Q: The target is the protein component of ribonuclease P from Hahella: MSTYEFPRSLRLLKPGDFRNVFEQAEYKAGHPALLLLARSNQCNCPRLGLVIAKRNVKLSTGRNRVKRIIRDRFRLQQHQLPPIDIVVIARRPLADIDNAELHQCMVKLLAKLSRQYESNPPDRSSSSTA

The starting binder is an antibody Fv: VH: QVQLQESGPGLVKPSETLSLTCTVSGFTRSRAHRHWVRQAPGKGLEWLGVILYSGETNYNTPFTSRLTISVDTSKNQFSLKLSSVTAADTAVYYCARQKHSSLKHWGQGTLVTVSS VL: EIVLTQSPDFQSVTPKEKVTITCRASQSVSSYLHWYQQKPDQSPKLLIKHASILESGIPSRFSGSGSGTDFTLTINSLEAEDAATYYCQQSFGKDITFGQGTKLEIK

Where do they meet?

A: Every structure and binding outcome here is a prediction, with no measurement behind it. Numbering runs sequentially along each chain, without an antibody scheme. The Fv sits mainly on the target's N41–P46 loop and Q78–P83 stretch, with outlying contacts that include S9, L10, R39 and Y117.

Q: Light-chain S91, in CDR-L3, grazes target C43, N44 and C45. Does predicted binding get better or worse with S91N?

A: Worse, most likely. The mutant has no reliable pose, so its contacts cannot explain why. The larger asparagine may crowd the target loop.

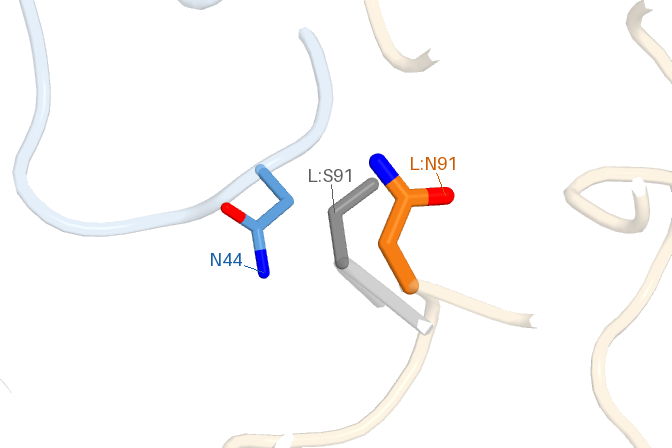
Light-chain S91N near target N44, with the old side chain gray, the new one orange and the target blue. The close-ups each come from a single predicted structure, whose polar contacts are dashed; only those that persist from model to model count as bonds in the text.

Q: Light-chain G93 hydrogen-bonds through its backbone to target N44. Is G93Y predicted to bind more tightly or loosely than the parent sequence, the best design so far?

A: Neither; predicted affinity is about the same, and the mutation is dropped. The N44 bond survives, presumably because it needs no particular side chain. Light-chain S91 gains a backbone bond to N44, while heavy-chain R31 loses one to target Y117.

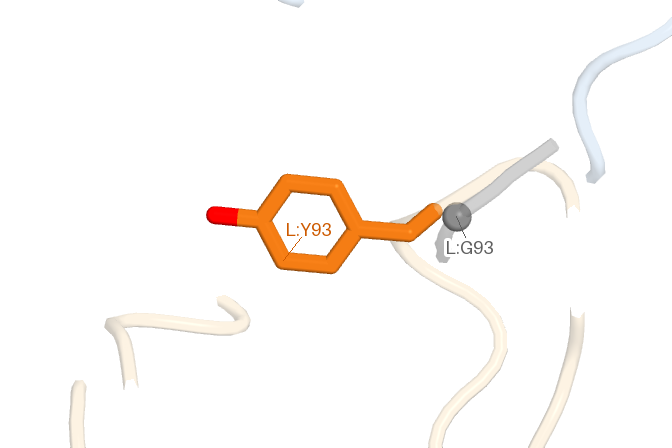
Light-chain G93Y, with no target residue close enough to draw.

Q: Heavy-chain S101, in CDR-H3, hydrogen-bonds to the backbone of target N44, and light-chain F92 rests against target S9. Is the computed effect of S101R with F92P on affinity positive, negative or null?

A: Negative, with no dependable placement of the Fv. Arginine may be too long, or proline may distort CDR-L3, but their effects cannot be separated.

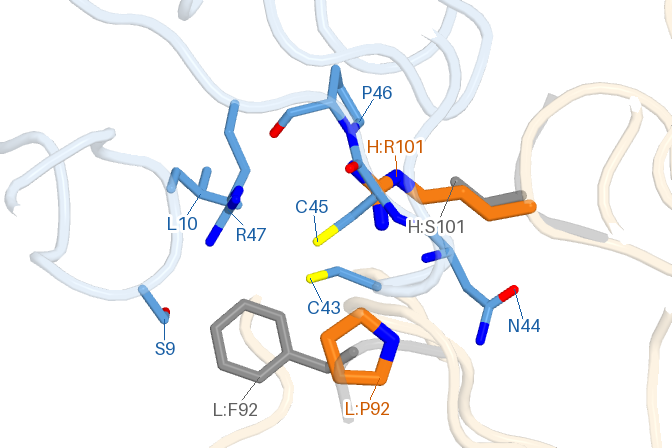
Heavy-chain S101R and light-chain F92P overlaid on the parent pose, near target S9, L10 and C43–R47.

Q: Heavy-chain E56, in CDR-H2, forms a salt bridge with target R39. Does E56S raise, lower or preserve predicted binding?

A: It lowers it, and the pose becomes uncertain. Short, neutral serine cannot replace the charge pair, which probably matters in this parent sequence.

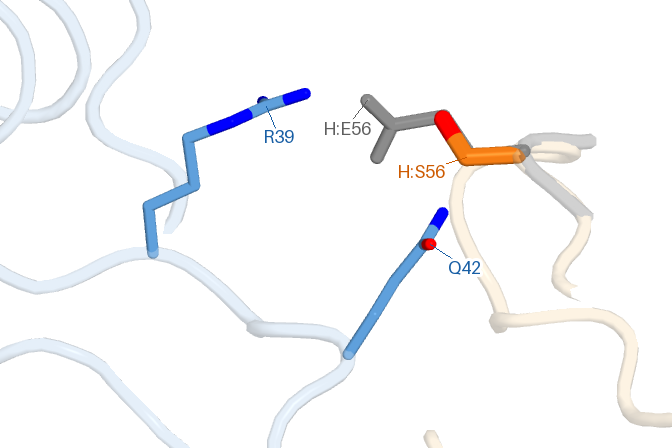
Heavy-chain E56S overlaid on the parent pose, near target R39 and Q42.

Q: Heavy-chain H33, in CDR-H1, hydrogen-bonds to the backbone of target N41 and lies against P83. Is H33F expected to bind better or worse?

A: Worse, most likely, and no convincing complex emerges. Phenylalanine keeps a ring but has no side-chain hydrogen-bond donor, which suggests this position needs a polar group.

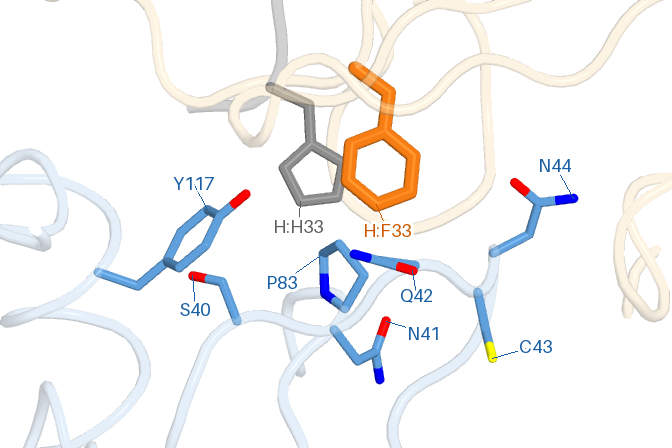
Heavy-chain H33F beside target S40–N44 and P83.

Q: Light-chain I53, in CDR-L2, leans on target H79. Is I53R a tighter or looser binder in the model?

A: Tighter, by prediction, and it becomes the parent sequence. Arginine itself only brushes target Q80, but heavy-chain R31 gains contact with target P121, and heavy-chain H100 bonds to the Q80 backbone. The benefit may be indirect, through a shift in how the Fv sits.

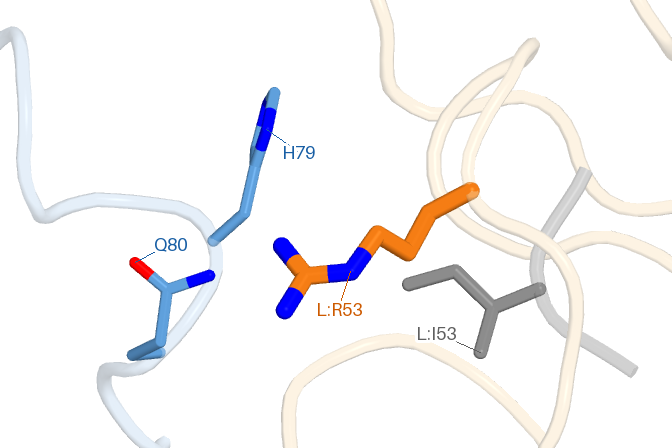
Light-chain I53R beside target H79 and Q80.

Q: Light-chain S31, in CDR-L1, now lies against target T3 and hydrogen-bonds to its backbone and to H79. Is the predicted effect of S31N positive, negative or null?

A: Strongly negative, leaving no trustworthy pose. Serine's small hydroxyl probably fits between its partners in a way the longer amide cannot.

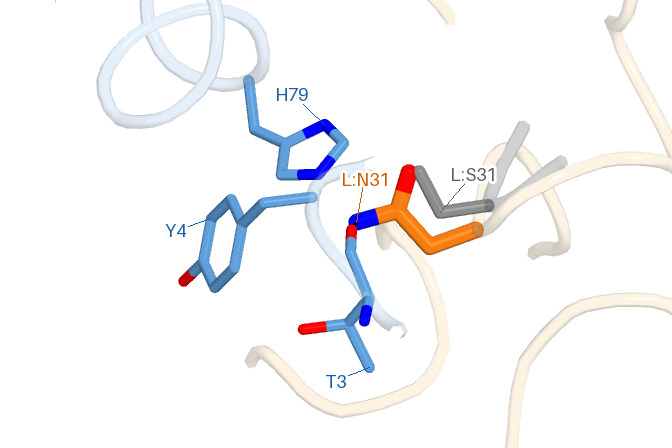
Light-chain S31N near target T3, Y4 and H79.

Q: Heavy-chain K99, in CDR-H3, just reaches target E118. Light-chain Y32, in CDR-L1, nestles against target C45, P46, Q78 and H79 and hydrogen-bonds to Q78. Does K99Y with Y32F raise, lower or preserve predicted binding?

A: It lowers it sharply, and the binding mode is unresolved. The mutant removes both the hydroxyl available to Q78 and a positive charge near E118; either loss could be responsible.

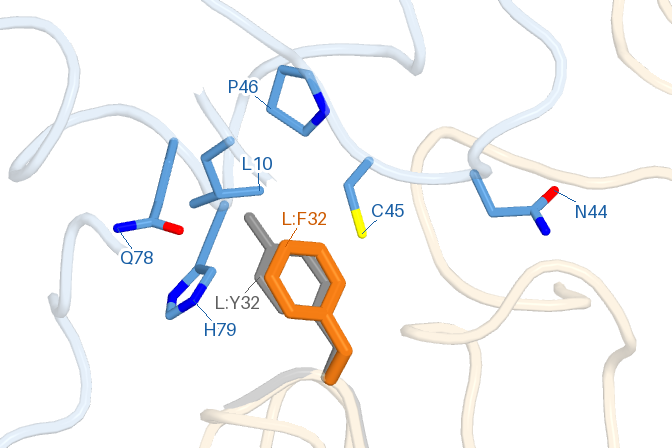
Light-chain Y32F overlaid on the parent pose, near target C45, P46, Q78 and H79.

Q: Light-chain R53 makes only glancing contact with target Q80. Does predicted binding get better or worse with R53Y?

A: Far worse, most likely, with no settled pose. So light a contact does not explain the drop. Since isoleucine and arginine are both accommodated, a broad, rigid ring may fit poorly.

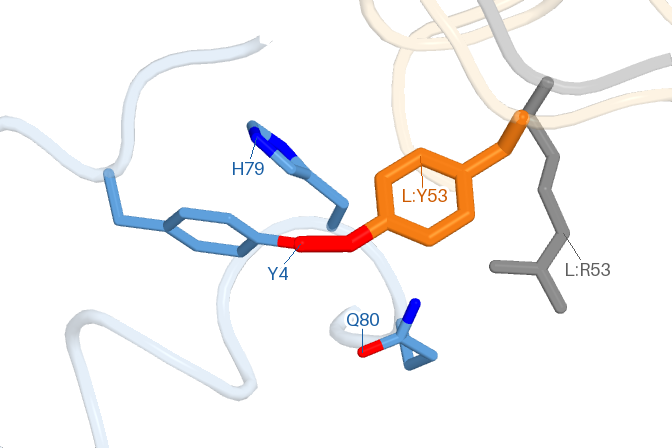
Light-chain R53Y near target Y4, H79 and Q80.

Q: Back at light-chain S31, which bonds to target T3 and H79, is S31L predicted to be tighter or looser?

A: Much looser, and the model cannot place it reliably. Leucine adds bulk and removes the hydroxyl. Together with S31N, this suggests a need for both small size and polarity.

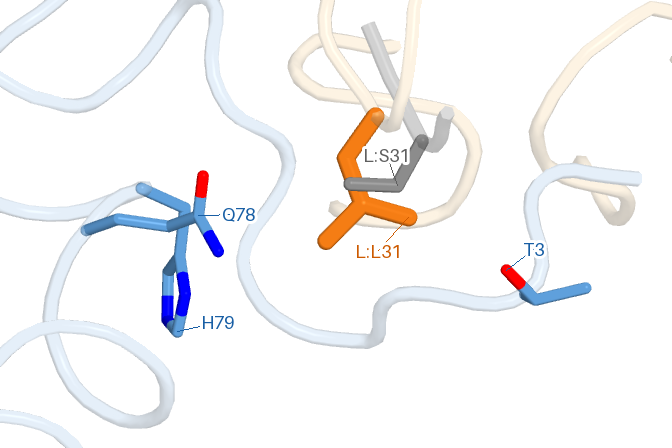
Light-chain S31L near target T3, Q78 and H79.

Q: Light-chain Y32 spans target C45, P46, Q78 and H79. Is the computed effect of Y32S alone positive, negative or null?

A: Strongly negative, with no credible docking. Serine keeps a hydroxyl, but probably cannot reach Q78 or replace a ring that bridges two target segments.

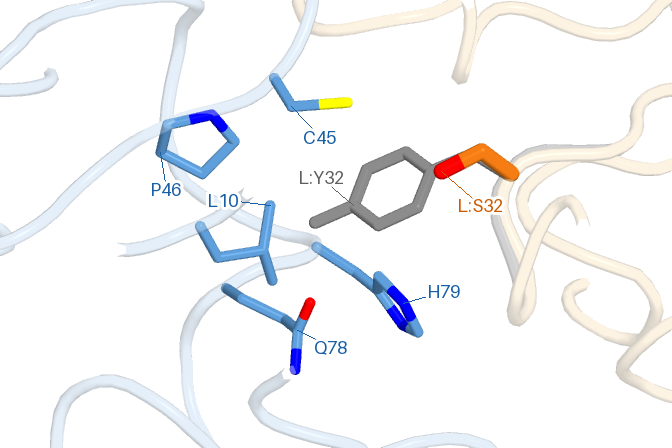
Light-chain Y32S overlaid on the parent pose, near target L10, C45, P46, Q78 and H79.

Q: Heavy-chain H100, in CDR-H3, bonds to the backbone of target H79 and Q80 and presses against Q80 and L81. Does H100L raise, lower or preserve predicted binding?

A: It raises it, so H100L joins I53R in the parent sequence. Leucine gives up the hydrogen bonds but covers Q80, L81 and now P82. Light-chain F92 and I96 also gain contact with target L10 and N44, respectively. The L81–P82 patch appears to reward nonpolar packing over histidine's polar bonds.

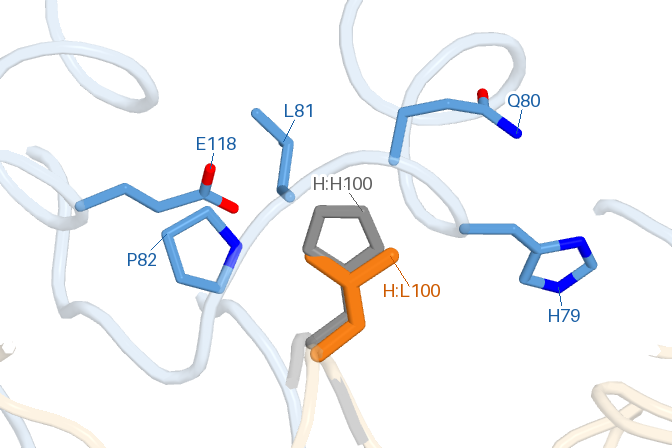
Heavy-chain H100L beside target H79–P82 and E118.

Q: Heavy-chain Y53, in CDR-H2, rests on target P121, while light-chain S30, in CDR-L1, skims target E5. Is Y53M with S30R expected to bind better or worse?

A: Far worse, most likely, and without a well-defined complex. Losing an aromatic ring against proline could hurt, as could arginine's bulk despite the nearby glutamate. Neither mutation is isolated.

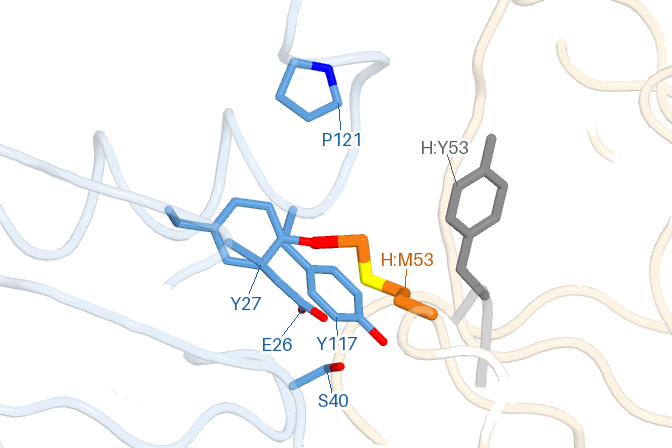
Heavy-chain Y53M near target Y27, Y117 and P121.

Q: Heavy-chain H33 still contacts the target's N41 backbone and P83, and heavy-chain L52, in CDR-H2, lies along target S40, N41 and Q42. Is H33R with L52Q predicted to be tighter or looser?

A: Tighter in the model, and both enter the parent sequence. Arginine stays against P83 and hydrogen-bonds to S40 and the backbones of N41, C43 and P83. Glutamine bonds to S40 and the N41 backbone. Heavy-chain K99 gains a salt bridge to target E118, although heavy-chain E56 loses its bridge to R39 and heavy-chain R31 lets go of Y117. Exposed target backbone probably suits these hydrogen-bond donors, but the credit belongs to the pair.

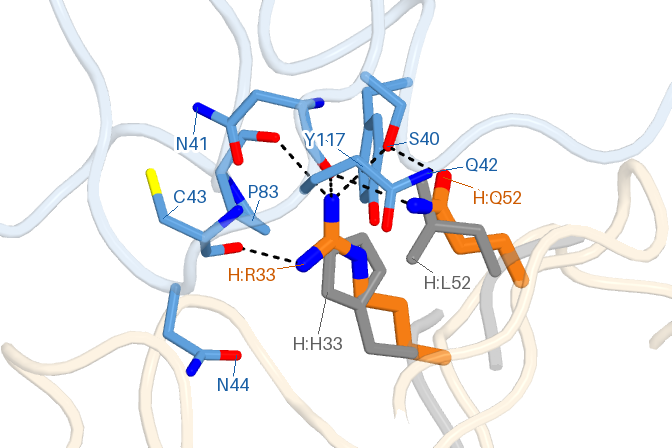
Heavy-chain H33R and L52Q beside target S40–N44 and P83.

Q: Light-chain Y32 now touches target L10 as well as C45, P46, Q78 and H79, and still bonds to Q78. Is the predicted effect of Y32N positive, negative or null?

A: Strongly negative. Asparagine scarcely reaches C45 and H79. Heavy-chain R33 and Q52 lose their bonds to target S40, and heavy-chain K99 loses its salt bridge, suggesting that the tyrosine steadies the whole interface.

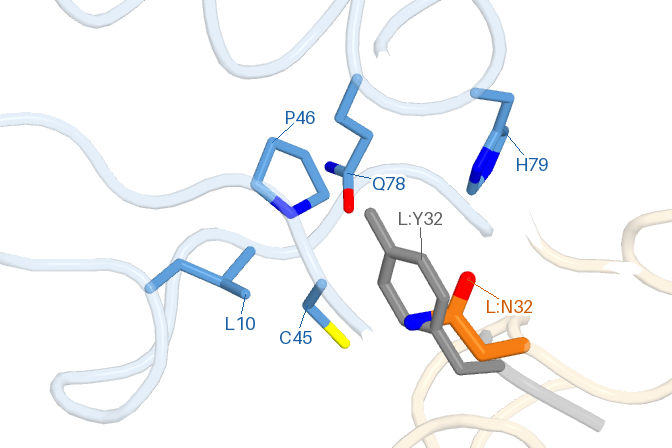
Light-chain Y32N near target L10, C45, P46, Q78 and H79.

Q: Heavy-chain E56 now hydrogen-bonds to target Q42, and light-chain I96, in CDR-L3, sits against target N44. Does E56Y with I96V raise, lower or preserve predicted binding?

A: It roughly preserves it, and the parent sequence stays unchanged. Tyrosine rests on Q42, while the shorter valine hardly meets N44. Light-chain R53 gains a bond to target Y4, but heavy-chain S101 loses its N44 bond and light-chain F92 its L10 contact. Gains and losses may cancel, and the glutamate may matter less with its salt bridge already gone.

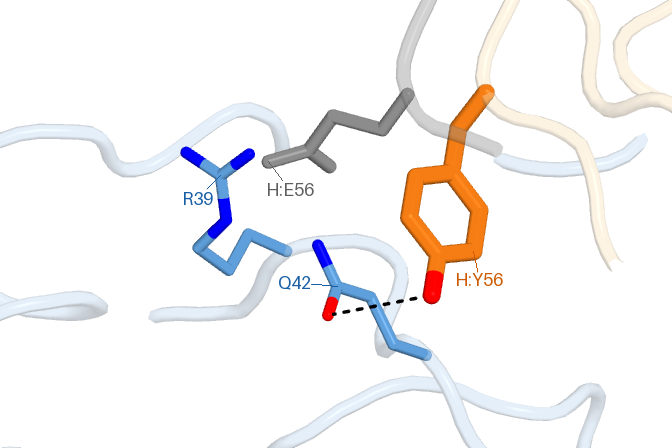
Heavy-chain E56Y near target R39 and Q42.

Q: Which design comes out best overall?

A: The one carrying light-chain I53R and heavy-chain H33R, L52Q and H100L, which is predicted to bind far better than the start: VH: QVQLQESGPGLVKPSETLSLTCTVSGFTRSRARRHWVRQAPGKGLEWLGVIQYSGETNYNTPFTSRLTISVDTSKNQFSLKLSSVTAADTAVYYCARQKLSSLKHWGQGTLVTVSS VL: EIVLTQSPDFQSVTPKEKVTITCRASQSVSSYLHWYQQKPDQSPKLLIKHASRLESGIPSRFSGSGSGTDFTLTINSLEAEDAATYYCQQSFGKDITFGQGTKLEIK

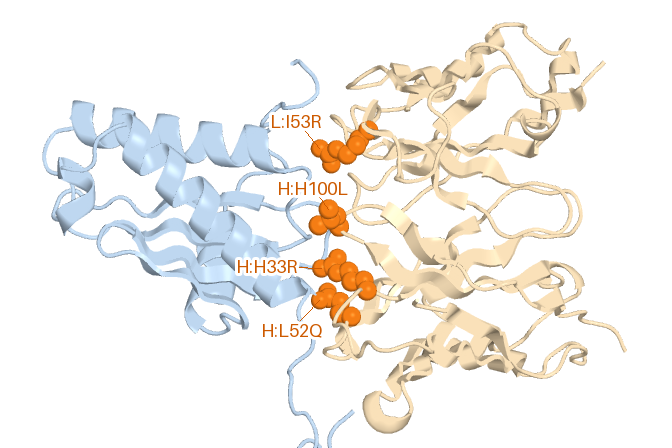
The final complex, with the target pale blue, the binder pale orange and side chains that differ from the start as orange spheres.

Q: What does this target want from a binder?

A: On the light chain, the predictions favor tyrosine at 32, bridging target C45–P46 and Q78–H79, and a small, polar serine at 31, between target T3 and H79. Arginine is preferred at light-chain 53, though its own contacts do not show why.

On the heavy chain, they favor nonpolar leucine at 100 against target Q80–P82, and the hydrogen-bond donors arginine at 33 and glutamine at 52, taken together, along target S40–C43. Heavy-chain K99 pairs with target E118, while heavy-chain S101 and the CDR-L3 backbone hold target N44.

The predictions argue against shrinking light-chain Y32, enlarging light-chain S31 or S91, and placing tyrosine at light-chain 53 or phenylalanine at heavy-chain 33. They also favor keeping heavy-chain E56 as long as it pairs with target R39.